# Shaping a minibinder against the toxin CcdB

The binder in this tutorial covers a surface of Pantoea CcdB made of a helix near the toxin's C-terminus, short stretches of strand and the neighbouring loops. Much of this surface is hydrophobic, with charged side chains and exposed backbone groups among the nonpolar ones.

The target's sequence is: MQFDVFSHKNSNPYPLLIEVQSDIIDLPGRRVMVPLVHHESFSEKVSNDLCPEIRINNETYRAVIYAIGTVPERFLTEVVGDVSHHGNEIKDALYRMIWGF

The 72-residue binder starts as: MKRFKGISPLMKNKIEKDNAPEKILDEFEELFEKARKGKATLEELKKFFKKVQQYDALVITISILIDRKQDQ

Structure prediction before any mutation:
């Protein structure tokens, strides 16, 4: 479901992925995902507006919006969290990436 | 006519890598302009989404537009 956090079978360096596609669409065999990286490992100079901070179990991650992609479902192992409480921040960053503001 | 007015340079680059046919890109540009003005319907967006599922950047963009339409 939208804003579920998945572990990725072969993801490196992206151990966690957020499902960002709308729940009303069907994309057979793939899902639209945004990768998470640990905040401490994040060195990108892109503004915070495209890389919102996401908290999961007392750890801070960055949602790397510009690294959005489709991921084959067979590589998604388990739902390990839900970040719907960050939903507005994630959506705002997606809109900024699409419209450039 | 400039293609993809109102799409960020980052997203334009992803769309170019899809190598979608020009007819598909023309249809997407028209639909995107309608969506930017709030005039695209959910039905139009879902129909186009099904049509372009092999083009990753278009799928991603339409998914985001569908989600925004649901929030309106």
């Amino acid at each position: 479901m939208q804003f579920d956090v998945f572990s990725h079978k072969n993801s490196n360096p992206y151990p966690l992925l957020i499902e960002v596609q709308s729940d009303i669409i069907d994309l057979p065999g793939r899902r639209v995902m945004v990768p998470l990286v640990h905040h401490e490992s994040f060195s990108e100079k892109v503004s915070n507006d495209l890389c919102p901070e996401i908290r999961i179990n007392n750890e801070t991650y960055r949602a790397v919006i510009y690294a959005i992609g489709t991921v084959p479902e067979r590589f998604l192992t388990e739902v390990v969290g839900d970040v719907s409480h960050h939903g507005n921040e994630i959506k705002d960053a997606l809109y900024r990436m699409i419209w450039g503001f | 006519m400039k293609r993809f007015k109102g799409i960020s340079p980052l997203m334009k680059n992803k769309i170019e890598k899809d190598n979608a046919p020009e007819k598909i890109l023309d249809e997407f540009e028209e639909l995107f302009e309608k969506a930017r003005k709030g005039k695209a319907t959910l039905e139009e967006l879902k129909k186009f989404f099904k049509k372009v599922q092999q083009y990753d950047a278009l799928v991603i963009t339409i998914s985001i537009l569908i989600d925004r339409k649901q929030d309106q």

Every structure here is computed, and every gain, loss or lack of change is an estimate rather than a measurement.

The binder's fourth helix lies across the site, reaching from target R30 and T70 to target K91, Y95 and W99. Its first helix and the loop before it meet target Y66, M97 and I98, while its third helix sits by target I24, I25 and L27. Each mutant is compared with the working design, meaning the best one so far.

## The edges of the site

What happens when Q70L puts a leucine near the end of the binder's fourth helix? Computed binding goes up. The glutamine hydrogen-bonds to target S22 and rests against target I24. Leucine keeps only the I24 contact, and binder D67 also loses its salt bridge to target K91. Since the mutant gains despite these losses, a nonpolar neighbour for I24 is probably worth more here than the polar links. Q70L enters the working design.

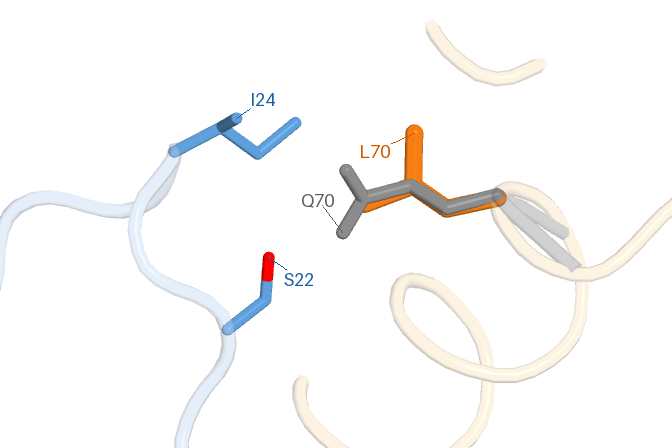
Q70L beside target S22 and I24, with the old side chain in gray, the new one in orange and target residues in blue. These views use one predicted model apiece and draw its polar contacts as dashes; the discussion ignores those that don't recur across predictions.

How does K14R, in the binder's first helix, fare? The modelled interaction stays about as strong. Lysine donates a hydrogen bond to the backbone of target Y66, whereas arginine donates one to the backbone of target I68. This looks like an even trade between similar partners, and the lysine stays.

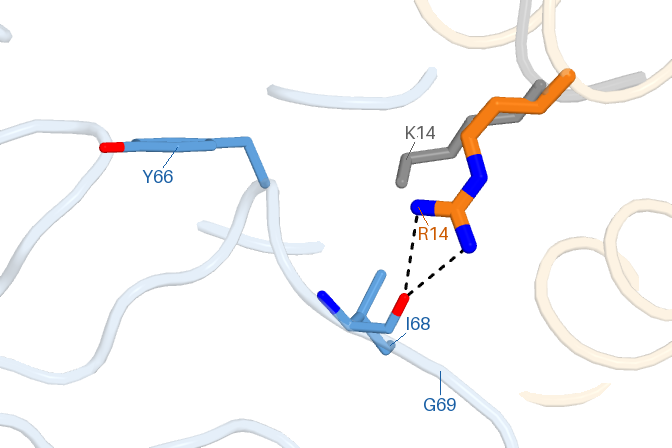
K14R with target Y66, I68 and G69.

Does A20P, in the loop after the first helix, make a difference? It ranks about level with the working design. Neither alanine nor the more rigid proline touches the target steadily. Contacts shift along the fourth helix, where binder D67 picks up target S22 and binder D71 loses a hydrogen bond to target Y95, but there is no net benefit. A20 is retained.

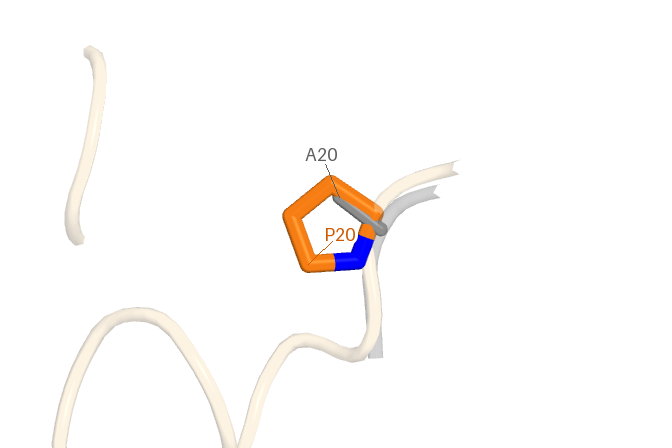
A20P, with no target residue near enough to be drawn.

## The target's strands and the patch around M97

What if D56Q replaces the aspartate in the binder's fourth helix with a neutral amide? Computed binding goes down sharply. The aspartate forms a salt bridge with target R30, and it both touches and hydrogen-bonds to target T70. Glutamine can still make hydrogen bonds but has no charge to offer the arginine, which may be the trouble. The mutant cannot be placed reliably on the target, so its contacts are unknown, and D56 stays.

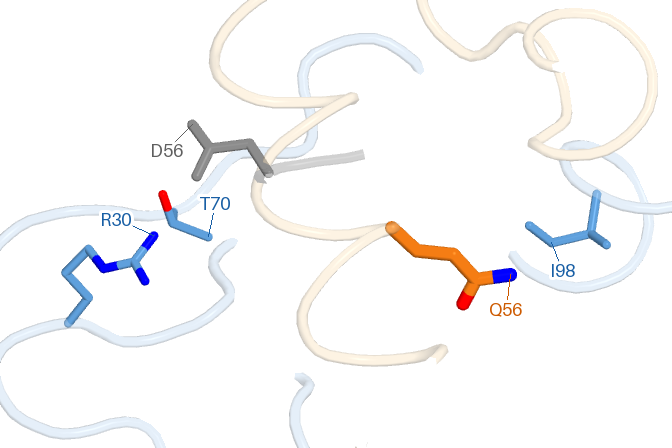
D56Q laid onto the working design's pose, with target R30, T70 and I98.

And L10M, which exchanges one hydrophobic side chain for another in the first helix? It is predicted to diminish binding greatly. Leucine nestles against target Y66 and M97, while the methionine mutant yields no trustworthy binding arrangement. A flexible, unbranched chain might hold this patch less firmly, but the contacts do not account for so large a drop. The leucine remains.

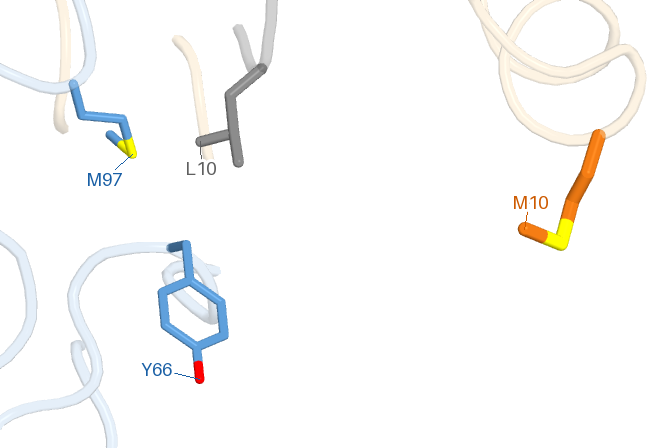
L10M superimposed on the working design's pose, with target Y66 and M97.

## The fourth helix across the site

Where does R68H, on the binder's fourth helix, leave the design? The modelled interaction gets stronger. Arginine lies against target Y95 and W99. Histidine keeps to Y95, touching it and forming a hydrogen bond that involves the backbone. Next door, binder D67 gains a backbone hydrogen bond with Y95 and a side-chain link to target S22, although binder L42 loses touch with target I24. The compact ring may let this end of the helix settle more snugly. R68H is carried forward alongside Q70L.

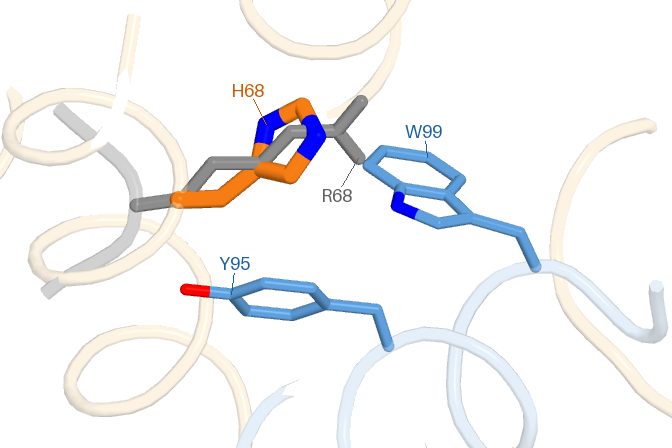
R68H next to target Y95 and W99.

Does branching matter when I60L alters the middle of the same helix? Computed binding holds roughly steady. Isoleucine touches target V32, I68, G69 and T70, and leucine reaches only V32 and I68. Both cover the hydrophobic members of that group, which may be what counts. The working design keeps I60.

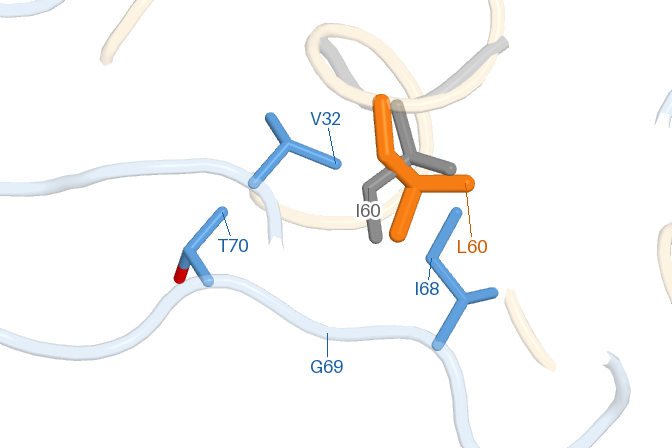
I60L among target V32, I68, G69 and T70.

## Around the target's C-terminus

What comes of trimming the side chain at position 11, in the first helix, with M11A? The ranking hardly moves. Methionine spans target M97 and I98, while alanine touches I98 alone. The longer reach apparently adds little, so a contact in a model need not be an important one. The mutation is not adopted.

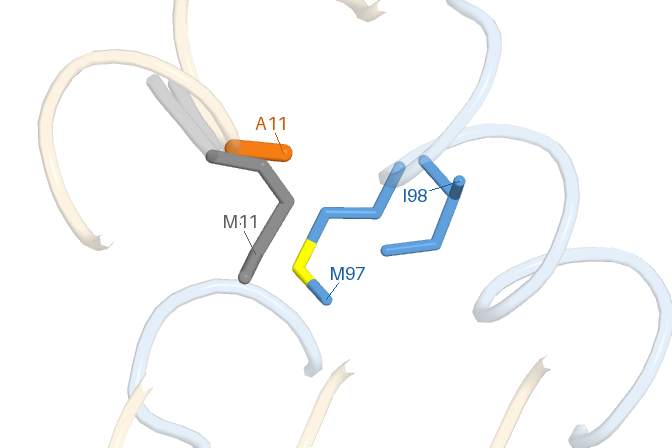
M11A facing target M97 and I98.

Is the answer different for the bulkier M11L? No, predicted binding is again about the same. Leucine also touches I98 without M97. Binder K14 gains a hydrogen bond to the backbone of target I68, and binder S8 loses its backbone pairing with I98. Position 11 seems to accept nonpolar side chains of quite different sizes, and methionine stays.

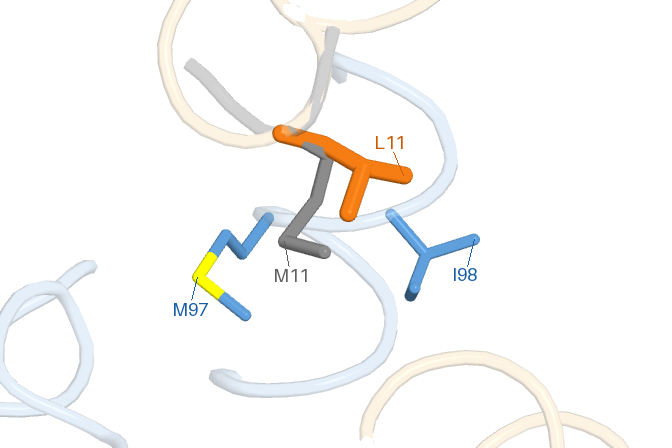
M11L facing target M97 and I98.

How about S8V, in the loop leading into the first helix? This mutant ranks far lower. Serine hydrogen-bonds to the backbone of target M97, and its own backbone pairs with that of target I98. With valine, no dependable complex emerges. Valine lacks the hydroxyl and branches right beside the main chain, so it may crowd a spot where the two backbones come close. Serines just ahead of a helix also often stabilise its first turn, another possible loss. S8 is kept.

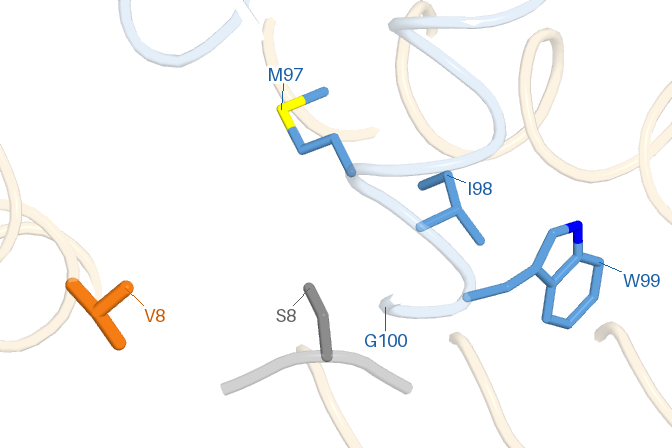
S8V laid onto the working design's pose, with target M97, I98, W99 and G100.

## The loops lining the site

What does K46R do in the binder's third helix? It leaves the modelled interaction essentially unchanged. Lysine only grazes target I24 and I25. Arginine leans on I24 and hydrogen-bonds to its backbone, but exposed polar groups can bond to water instead, which may explain why this brings no gain. K46 stays.

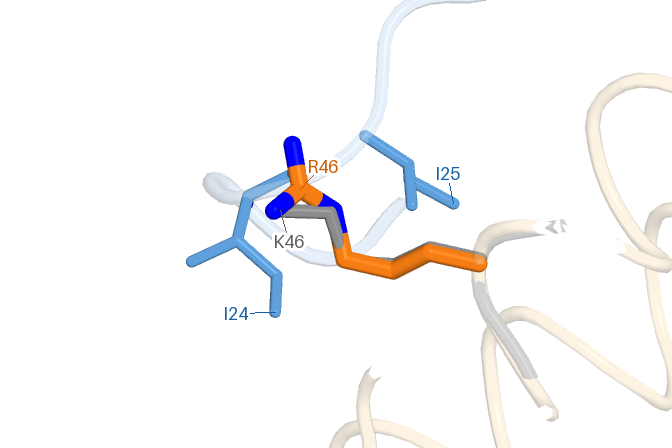
K46R near target I24 and I25.

What if K14E reverses the charge at position 14 of the first helix? Computed binding is much as before. The lysine's hydrogen bond to the backbone of target Y66 disappears, and glutamate finds no steady partner. Farther off, binder D67 comes into contact with target K91. The lysine's bond appears dispensable, though nothing favors replacing it, and it is retained.

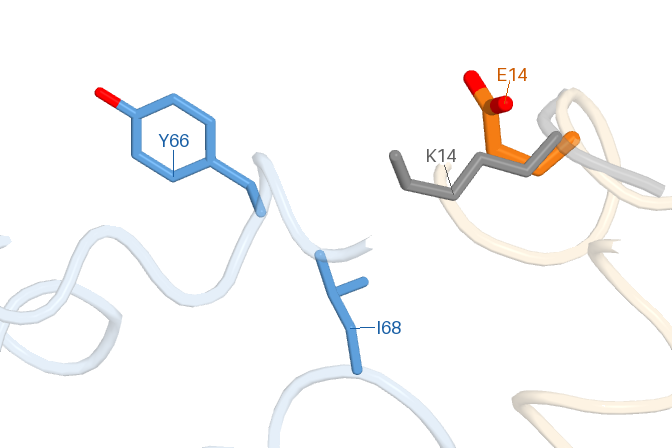
K14E with target Y66 and I68.

How does the design respond to I7M, in the binder's opening loop? The mutation is predicted to boost binding. Isoleucine just brushes target I98, whereas methionine settles against it, and the loop's contacts rearrange. Binder G6 now pairs backbone to backbone with target G100. Binder S8 gives up its earlier hydrogen bonds for backbone pairing and packing with target M97, while binder M11 lets go of I98.

The longer, more flexible side chain plausibly reaches I98 while letting the loop lie well along the target's tail. I7M joins Q70L and R68H in the working design.

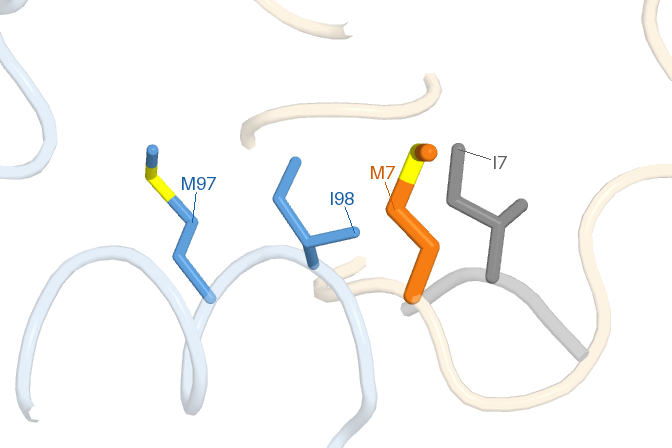
I7M beside target M97 and I98.

## The target's stretch from Y66 to T70

With the loop rearranged, what does K14R do in the first helix now? Once more the ranking is about even. In this background lysine hydrogen-bonds to the backbones of both target Y66 and I68, and arginine bonds only to I68. The binder's fourth helix gains some packing, while binder L10, M11 and F32 lose some. These shifts may offset one another, and K14 remains.

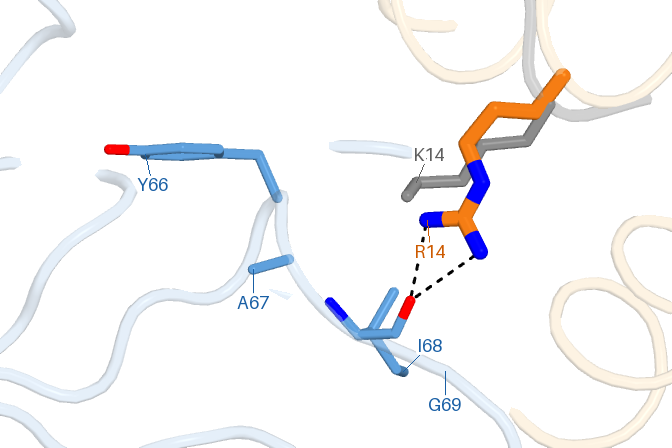
K14R along target Y66, A67, I68 and G69.

What follows when L10F brings an aromatic ring to the first helix? The modelled interaction gets neither stronger nor weaker. Leucine now touches target Y66, and phenylalanine extends to target V46 and L50 as well, without a payoff. Since the larger ring is tolerated, lack of room is an unlikely reason for methionine's earlier drop, although the background has changed since then. L10 is kept.

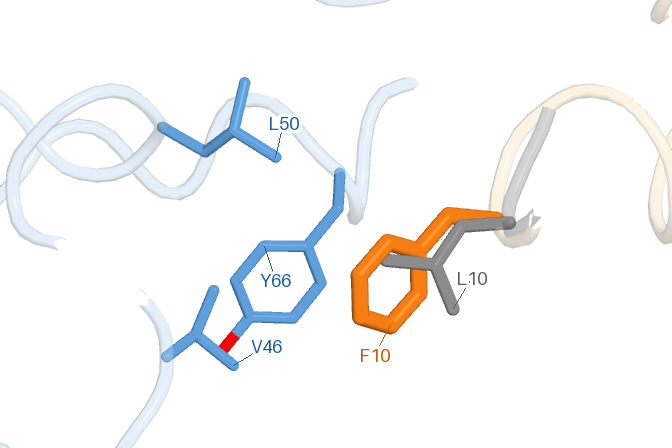
L10F with target V46, L50 and Y66.

And if D56E lengthens the acidic side chain in the fourth helix? Computed binding shows no clear change. Glutamate loses the salt bridge to target R30 but keeps the packing and hydrogen bond with target T70, adding a bond to T70's backbone. Some packing shifts elsewhere too.

Glutamate is close in shape to the glutamine that fared so poorly in an earlier background. The comparison suggests that negative charge in this region matters more than the particular salt bridge. The aspartate stays.

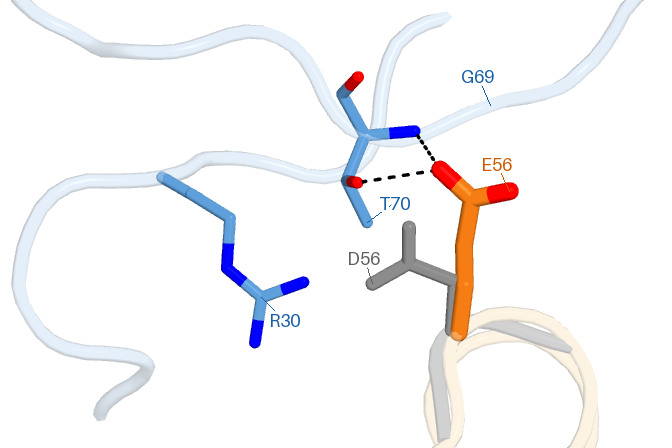
D56E with target R30, G69 and T70.

## The loop around I25

What is the effect of K46Y, an aromatic substitution in the binder's third helix? It ranks about the same as the working design. Tyrosine rests on target I25, where lysine makes only glancing contact with I24 and I25. As with arginine, closer contact from this position brings no predicted reward, perhaps because it lies at the rim of the interface. The lysine is left in place.

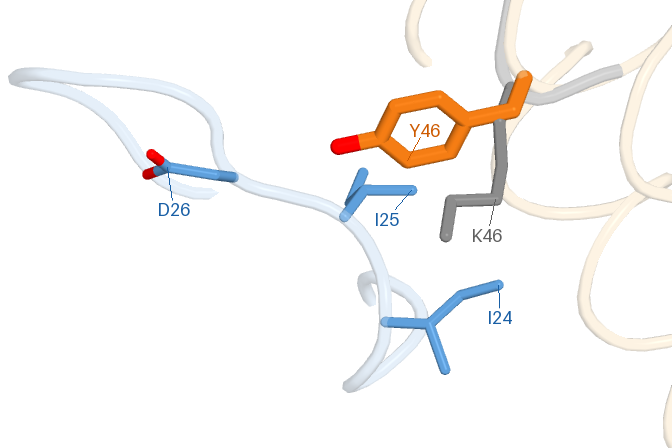
K46Y near target I24, I25 and D26.

## What CcdB wants from a binder

The best design carries I7M+R68H+Q70L. It ranks far higher than the starting binder, and its interface is predicted with confidence.

Its sequence is: MKRFKGMSPLMKNKIEKDNAPEKILDEFEELFEKARKGKATLEELKKFFKKVQQYDALVITISILIDHKLDQ

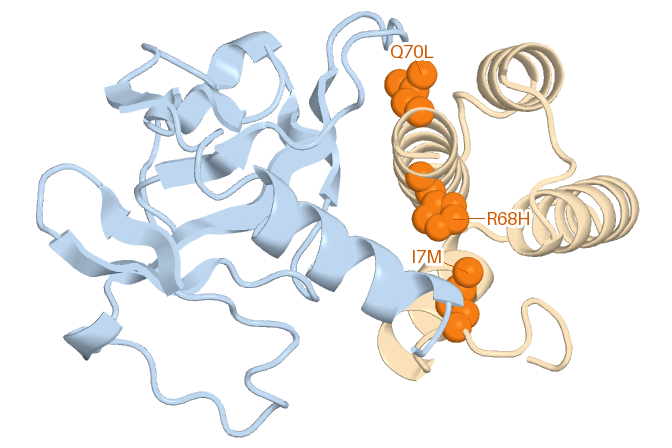
The whole final complex, with the target in pale blue, the binder in pale orange and the side chains that differ from the start as orange spheres.

The predictions favor a fourth helix that combines hydrophobic coverage with well-placed polar groups. Binder position 56 does best with an acidic side chain near target R30 and T70, and position 60 takes isoleucine or leucine against target V32 and I68. Position 68 prefers histidine to arginine beside target Y95, and position 70 prefers leucine to glutamine against target I24.

Along the target's tail, the models favor methionine at binder position 7 to cover I98, and serine at position 8, where the backbones pair. Leucine or phenylalanine at position 10 suits target Y66. Binder F32, F49, I64 and L65 cover further hydrophobic surface, and D67 and D71 supply polar links, though mutation does not test their importance here.

The substitutions to avoid, by these predictions, are glutamine at binder position 56, valine at 8 and methionine at 10. Positions 11, 14, 20 and 46 tolerate the changes tried but gain nothing from them, so an extra contact alone is no reason to expect tighter binding.